# Designing a minibinder for a Hahella lectin domain

The target is a ricin B lectin domain-containing protein from Hahella, and the sequence used may be just one domain of it. Its binding site combines strands with loops and includes several tyrosines.

Target sequence: MLSRILPALIISAAIAQTSHAQDYVNSALENVFTGQLLVNYHNGAGYVFTYPAYEYTGSDFERINWRTEYLADGSLRFRNAYYTDVCLHVDSDYSGVYTQACDNSNHQRFTPIYTSTGAVQLKNRSNSNCLYVTPGSSNSSVYHKSCSTGSIDASELWVITVPRGAAKSLSTQ

Starting minibinder, 74 residues: ELKFEGEVEIDGLKLEVNIPVFSPKGSDKLIIFISYYNKNGKFKAFPSVANKKDVKNNEDLKKFLEEVVKKAEQ

Predicted complex (target, then binder):
Amino acid sequence: MLSRILPALIISAAIAQTSHAQDYVNSALENVFTGQLLVNYHNGAGYVFTYPAYEYTGSDFERINWRTEYLADGSLRFRNAYYTDVCLHVDSDYSGVYTQACDNSNHQRFTPIYTSTGAVQLKNRSNSNCLYVTPGSSNSSVYHKSCSTGSIDASELWVITVPRGAAKSLSTQ
Amino acid sequence: ELKFEGEVEIDGLKLEVNIPVFSPKGSDKLIIFISYYNKNGKFKAFPSVANKKDVKNNEDLKKFLEEVVKKAEQ
């Protein structure tokens, strides 16, 4: 009978960042009520809003696109496609939904609840609240509340759809 | 009321700072969003809370950010 003696391997400190590509789909998130797209409006971390796609004409147009990451527990994490180090984040201490440095916490994990049309509620795993919008004059604030059941308000419904390209100026008529 | 969006340098770190107008209405608090790469190259981005009475101008803001970064970087 041969016993296998495995030598202790002293592994040099590995680079802390992941060495594997995260599985994701580049996406836009459209709110069913407003028809506007979720945007990382501020430089880096900040409250998110929904905005019309035609507002994003510059080199930073990817602020309206999100790398929708499929996580092992079946949840989604939404990494901004322009500020690729921030993720959509919900915390009960803040009524507004915002972006923060991407992490593995439940604050950044969303369970999609599908409807028959393919639109979804986005339920945050930290507090079980769904994302919704409150329309403003030109954009809409994004908040979170107990998910509706039965008759679901369109402001709680989102379509995860194809990413947008940079908006182009139209010729004046 | 104090609002701000721009870059602030704190102890050699370049901070993107955002103080939204819409942080809690009727509150005596400011929400101050901060994003930066630390000296080790690690990305930091988070909200911080200040009392409005303590952060009224750019010099107050800089002092607040110095304390926030100090705590975040230990």

Every structure and outcome described here was computed rather than measured.

In the starting model, the binder's fourth strand met the target through a backbone-to-backbone hydrogen bond between binder A45 and target A101. Binder F33, on the third strand, lay against target A45, G46, Y47 and Y98. Both chains have an alanine at position 45, and replacements always refer to the binder.

1. A45W, on the fourth strand, was predicted to bind far worse than the starting design. Besides its backbone hydrogen bond, the alanine had nestled against target Q100 and A101. With tryptophan, no reliable binding arrangement emerged. Two backbones this close probably leave little room for a large ring system.

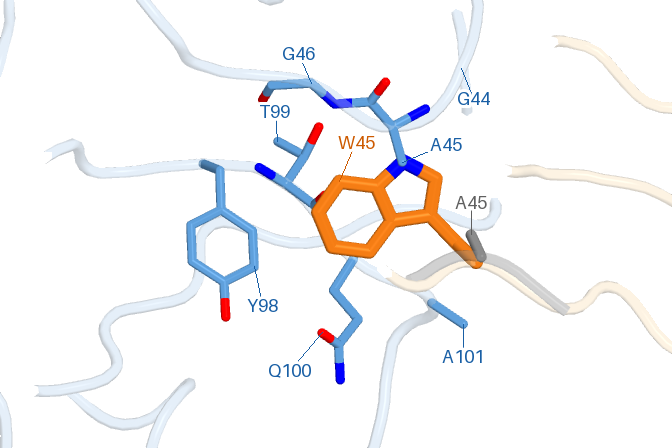
A45W overlaid on the earlier pose, with the old side chain gray, the new one orange and target residues, including Q100 and A101, blue. In every panel, a dashed line is a polar contact in that particular model; a bond that most other predictions lack is treated as absent in the text.

2. The fourth-strand pair A45Q and V49I was strongly disfavored by the calculation. Binder V49 had only grazed target Y94, whereas binder A45 sat directly against target Q100 and A101. The variant could not be placed with confidence. Crowding by glutamine is plausible, though the two replacements were not separated.

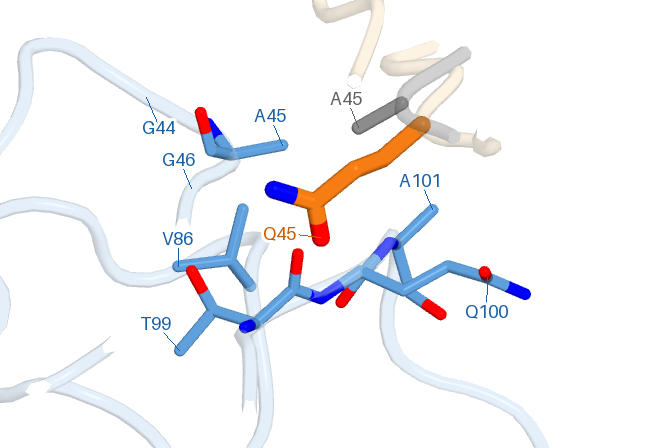
A45Q overlaid on the earlier pose, near target T99, Q100 and A101.

3. With E16Y, on the second strand, predicted affinity increased. The glutamate had rested against target N43. Tyrosine kept that contact and added a hydrogen bond to the N43 backbone, so a ring carrying a hydroxyl may suit this polar loop. This variant became the running best.

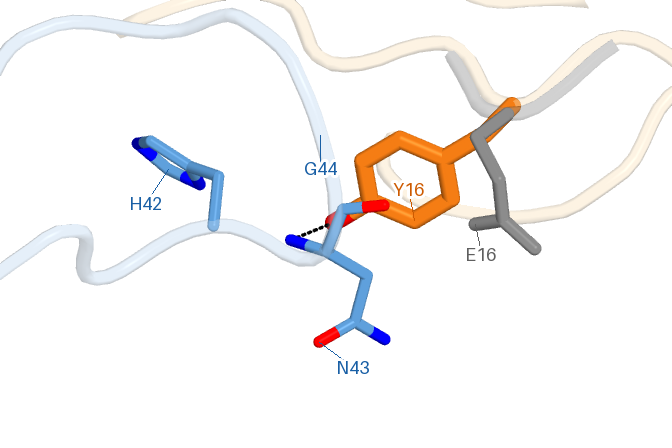
E16Y beside target H42, N43 and G44.

4. F33L, on the third strand, had a large negative predicted effect. The phenylalanine had spanned target A45, G46, Y47 and Y98, and with leucine the model found no convincing complex. Leucine is also hydrophobic, which suggests that this patch needs the breadth of a flat aromatic ring.

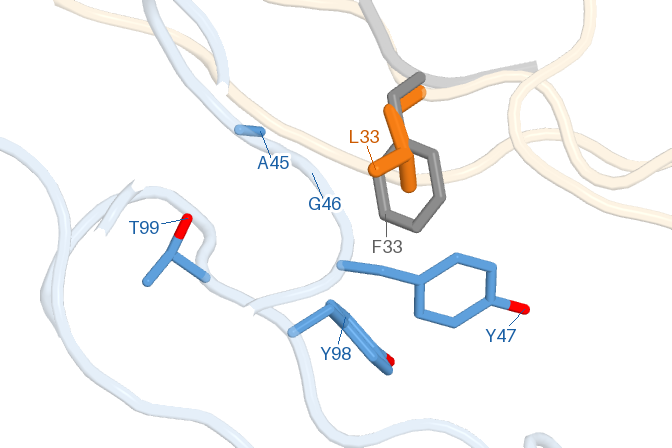
F33L overlaid on the earlier pose, with target A45, G46, Y47 and Y98.

5. F43L, on the fourth strand, left predicted affinity about the same. Phenylalanine had touched target D85, V86 and A101, and leucine retained D85 and A101. A smaller hydrophobic side chain seemed sufficient here, but the running best kept F43.

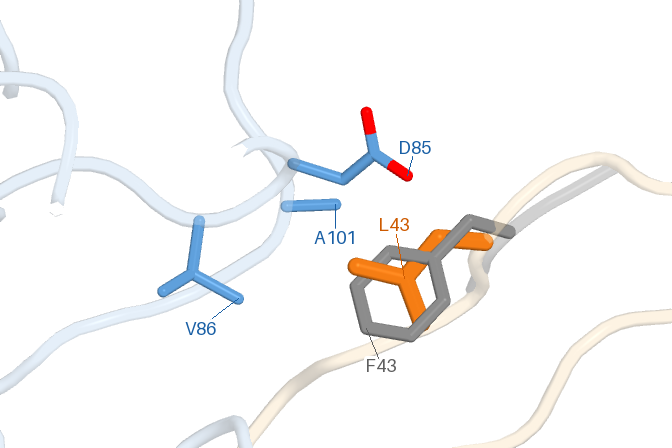
F43L with target D85, V86 and A101.

6. Predicted affinity decreased sharply with the loop replacement P20Q. Proline had leaned on target Y47, and the glutamine variant had no dependable placement. Proline both fits well against aromatic rings and restricts the backbone, so flexible, polar glutamine may have cost a contact and the loop's shape together.

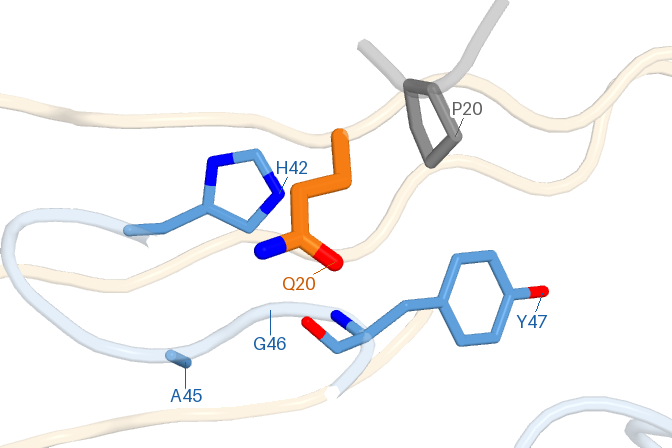
P20Q overlaid on the earlier pose, near target H42 and Y47.

7. Y16A on the second strand, with K25Y in a loop, was predicted to bind worse. Alanine lost the hydrogen bond to target N43 and scarcely reached that residue. Binder K25 had lacked a steady partner, while Y25 lay against target Y94 and S95 and hydrogen-bonded to S95. Binder E5 also gained contact with target H42 and a hydrogen bond to the N43 backbone. The loss at position 16 may have outweighed these gains, but neither replacement was tested alone.

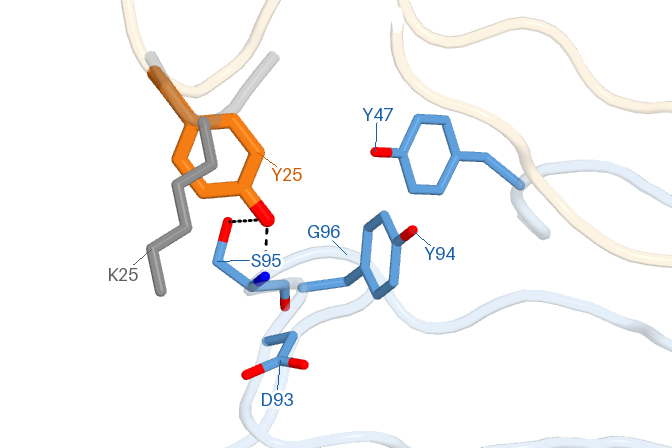
K25Y near target Y94 and S95, with the old binder overlaid on the new pose.

8. The calculation strongly disfavored F43Y combined with A45F. Both original fourth-strand residues had contacted target A101, and enlarging them together left the complex unresolved. Crowding at binder position 45 would fit the earlier variants, although the added hydroxyl at position 43 could also have contributed.

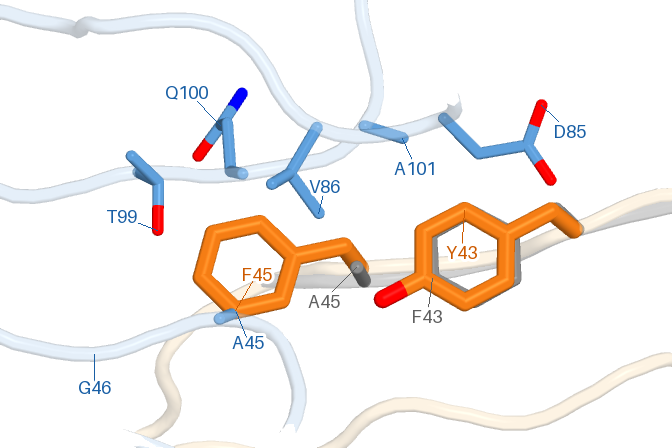
F43Y and A45F overlaid on the earlier pose, with target D85, V86, Q100 and A101.

9. Y16E together with K25D was predicted to bind better. The restored glutamate touched target N43 and hydrogen-bonded to it, replacing tyrosine's bond to the backbone. Where lysine had made no lasting contact, D25 tucked against target Y47, Y94 and S95, with hydrogen bonds to Y47 and the backbone of S95 and G96. A short carboxylate is well suited to accepting bonds from a hydroxyl and from backbone amides. Nearby, binder S23 gained a hydrogen bond to target Y47 and binder P24 met target Y47 and Y143, while binder A45 lost contact with target Q100. Since Y16E merely undid an earlier favored replacement, aspartate was the likely source of the gain. This variant became the running best, carrying E16 and D25 forward.

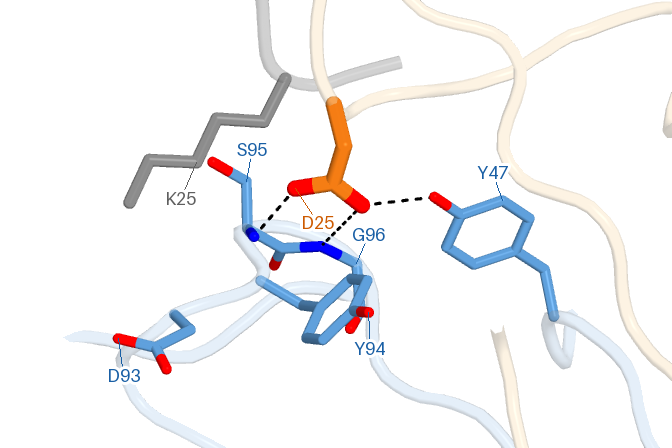
K25D with target Y47, Y94, S95 and G96, the old binder overlaid on the new pose.

10. For A45L, the predicted effect was strongly negative. In the running best, alanine still touched target A101 and shared a backbone hydrogen bond with it. Leucine gave no trustworthy pose, perhaps because its branched side chain held the strands apart.

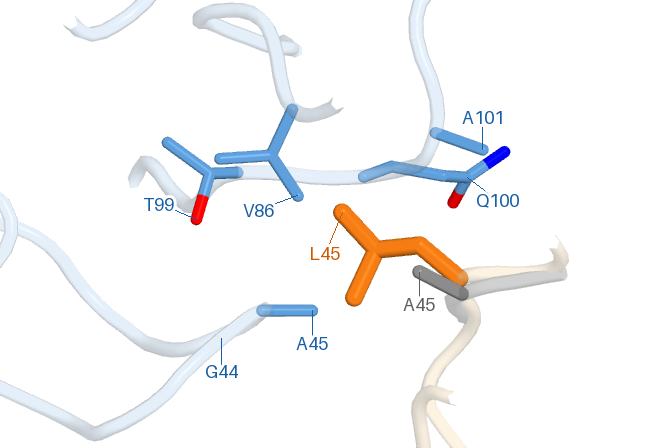
A45L overlaid on the earlier pose, near target V86, Q100 and A101.

11. D25K in the loop, with Y37K on the third strand, was predicted to bind far worse. The pair removed the aspartate's hydrogen-bond network and the tyrosine that bonded to target D85, and no clear complex formed in the model. Lysine might seem a natural partner for acidic D85, but any such attraction apparently fell short. The separate costs are unknown.

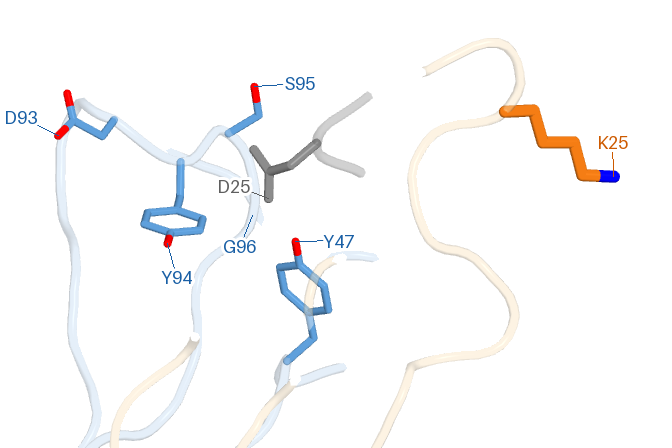
D25K overlaid on the earlier pose, with target Y47, Y94, S95 and G96.

12. Combining F22K in the loop with A45M greatly decreased predicted affinity. Binder F22 had only brushed target Y47, S141 and Y143, while binder A45 held the backbone link to target A101. The variant's placement was uncertain. Even flexible methionine may be too large there, though a cost from F22K cannot be excluded.

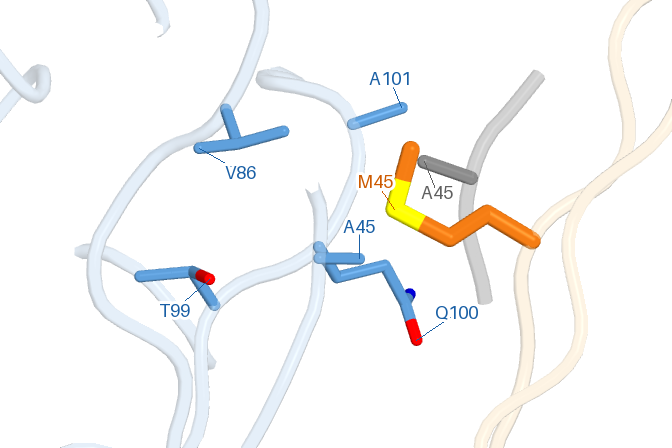
A45M with target V86, Q100 and A101.

13. The loop replacement S23Y had a roughly neutral predicted effect. Serine's hydrogen bond to target Y47 disappeared, and tyrosine found no stable partner. Binder D25 lost its contacts with target Y47 and Y94 but gained a hydrogen bond to S95, which may have partly compensated. The running best kept S23.

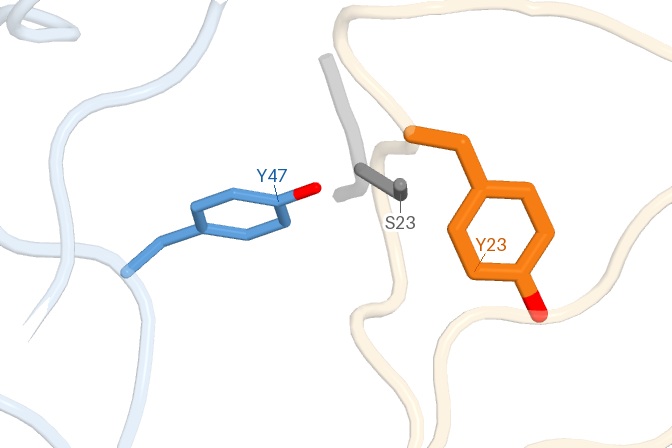
S23Y beside target Y47.

14. S23I with D25F, in the same loop, was disfavored by the calculation. Isoleucine lay against target Y47 and phenylalanine against target Y94, but the hydrogen bonds from both positions were gone. Binder P24 also lost target Y47 and Y143, and target Q100 exchanged contact with binder F46 for binder A45. Hydrophobic contact seemed a poor substitute for the polar network. The tolerance of S23Y points toward D25F as the costlier change, without proving it.

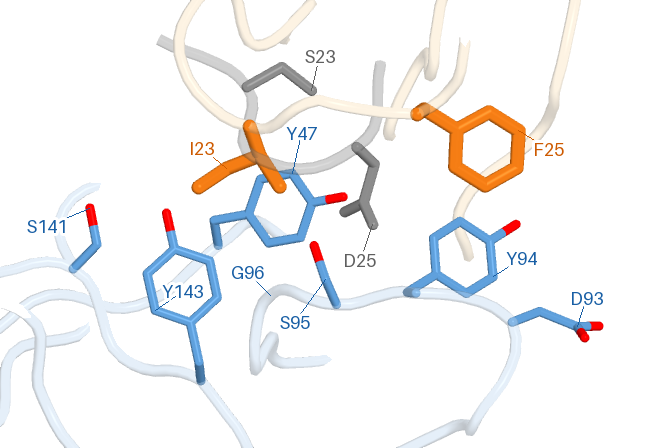
S23I and D25F with target Y47, Y94, S95 and Y143.

15. A45F alone was predicted to bind far worse. Alanine's close fit against target A101 gave way to a complex that could not be reliably modelled. Phenylalanine here was therefore enough for a large penalty without F43Y, again consistent with a lack of space.

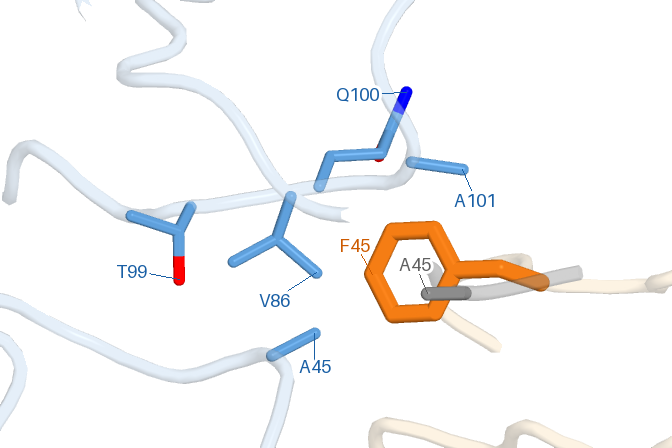
A45F with target T99, Q100 and A101.

16. With E16I and Y37Q, on the second and third strands, predicted affinity was essentially unchanged. Isoleucine stayed against target N43 without glutamate's hydrogen bond, and glutamine did not maintain tyrosine's bond to target D85. The contacts do not explain why these losses cost so little. Neither replacement was carried forward.

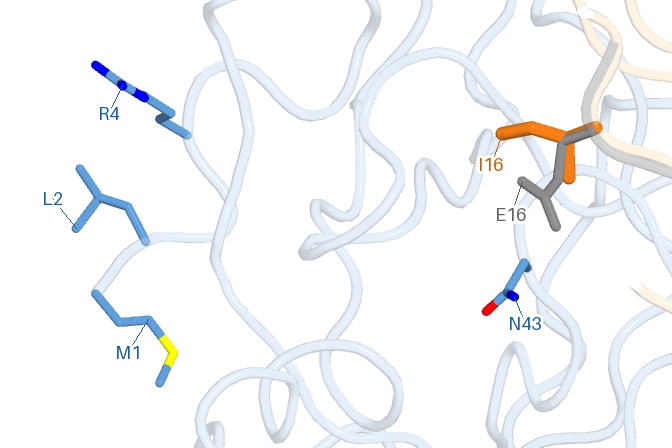
E16I with target M1, L2, R4 and N43.

The overall best was variant 9, which had a confidently modelled interface and was predicted to bind far better than the start. Because position 16 had returned to glutamate, K25D was its only net change and accounts for that difference.

Final sequence: ELKFEGEVEIDGLKLEVNIPVFSPDGSDKLIIFISYYNKNGKFKAFPSVANKKDVKNNEDLKKFLEEVVKKAEQ

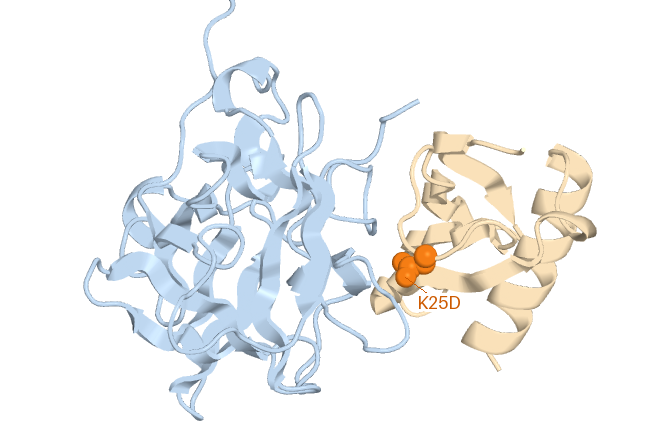
The final complex, with the target pale blue, the binder pale orange and the changed side chain, D25, as orange spheres.

Against this target, the predictions favor aspartate at binder position 25, where it can accept hydrogen bonds from target Y47 and the backbone of S95 and G96. They also favor keeping an aromatic ring at binder position 33, over target A45, G46, Y47 and Y98, and proline at position 20, against target Y47. Binder position 45 appears to need a small side chain such as alanine, allowing its backbone to pair with target A101. Every variant with something larger there was strongly disfavored.

Binder positions 16, 23, 37 and 43 were more forgiving, each accepting at least one alternative, alone or in a pair. The changes to avoid, according to the predictions, are bulk at 45, leucine at 33, glutamine at 20, and trading the polar pair at 23 and 25 for hydrophobic side chains.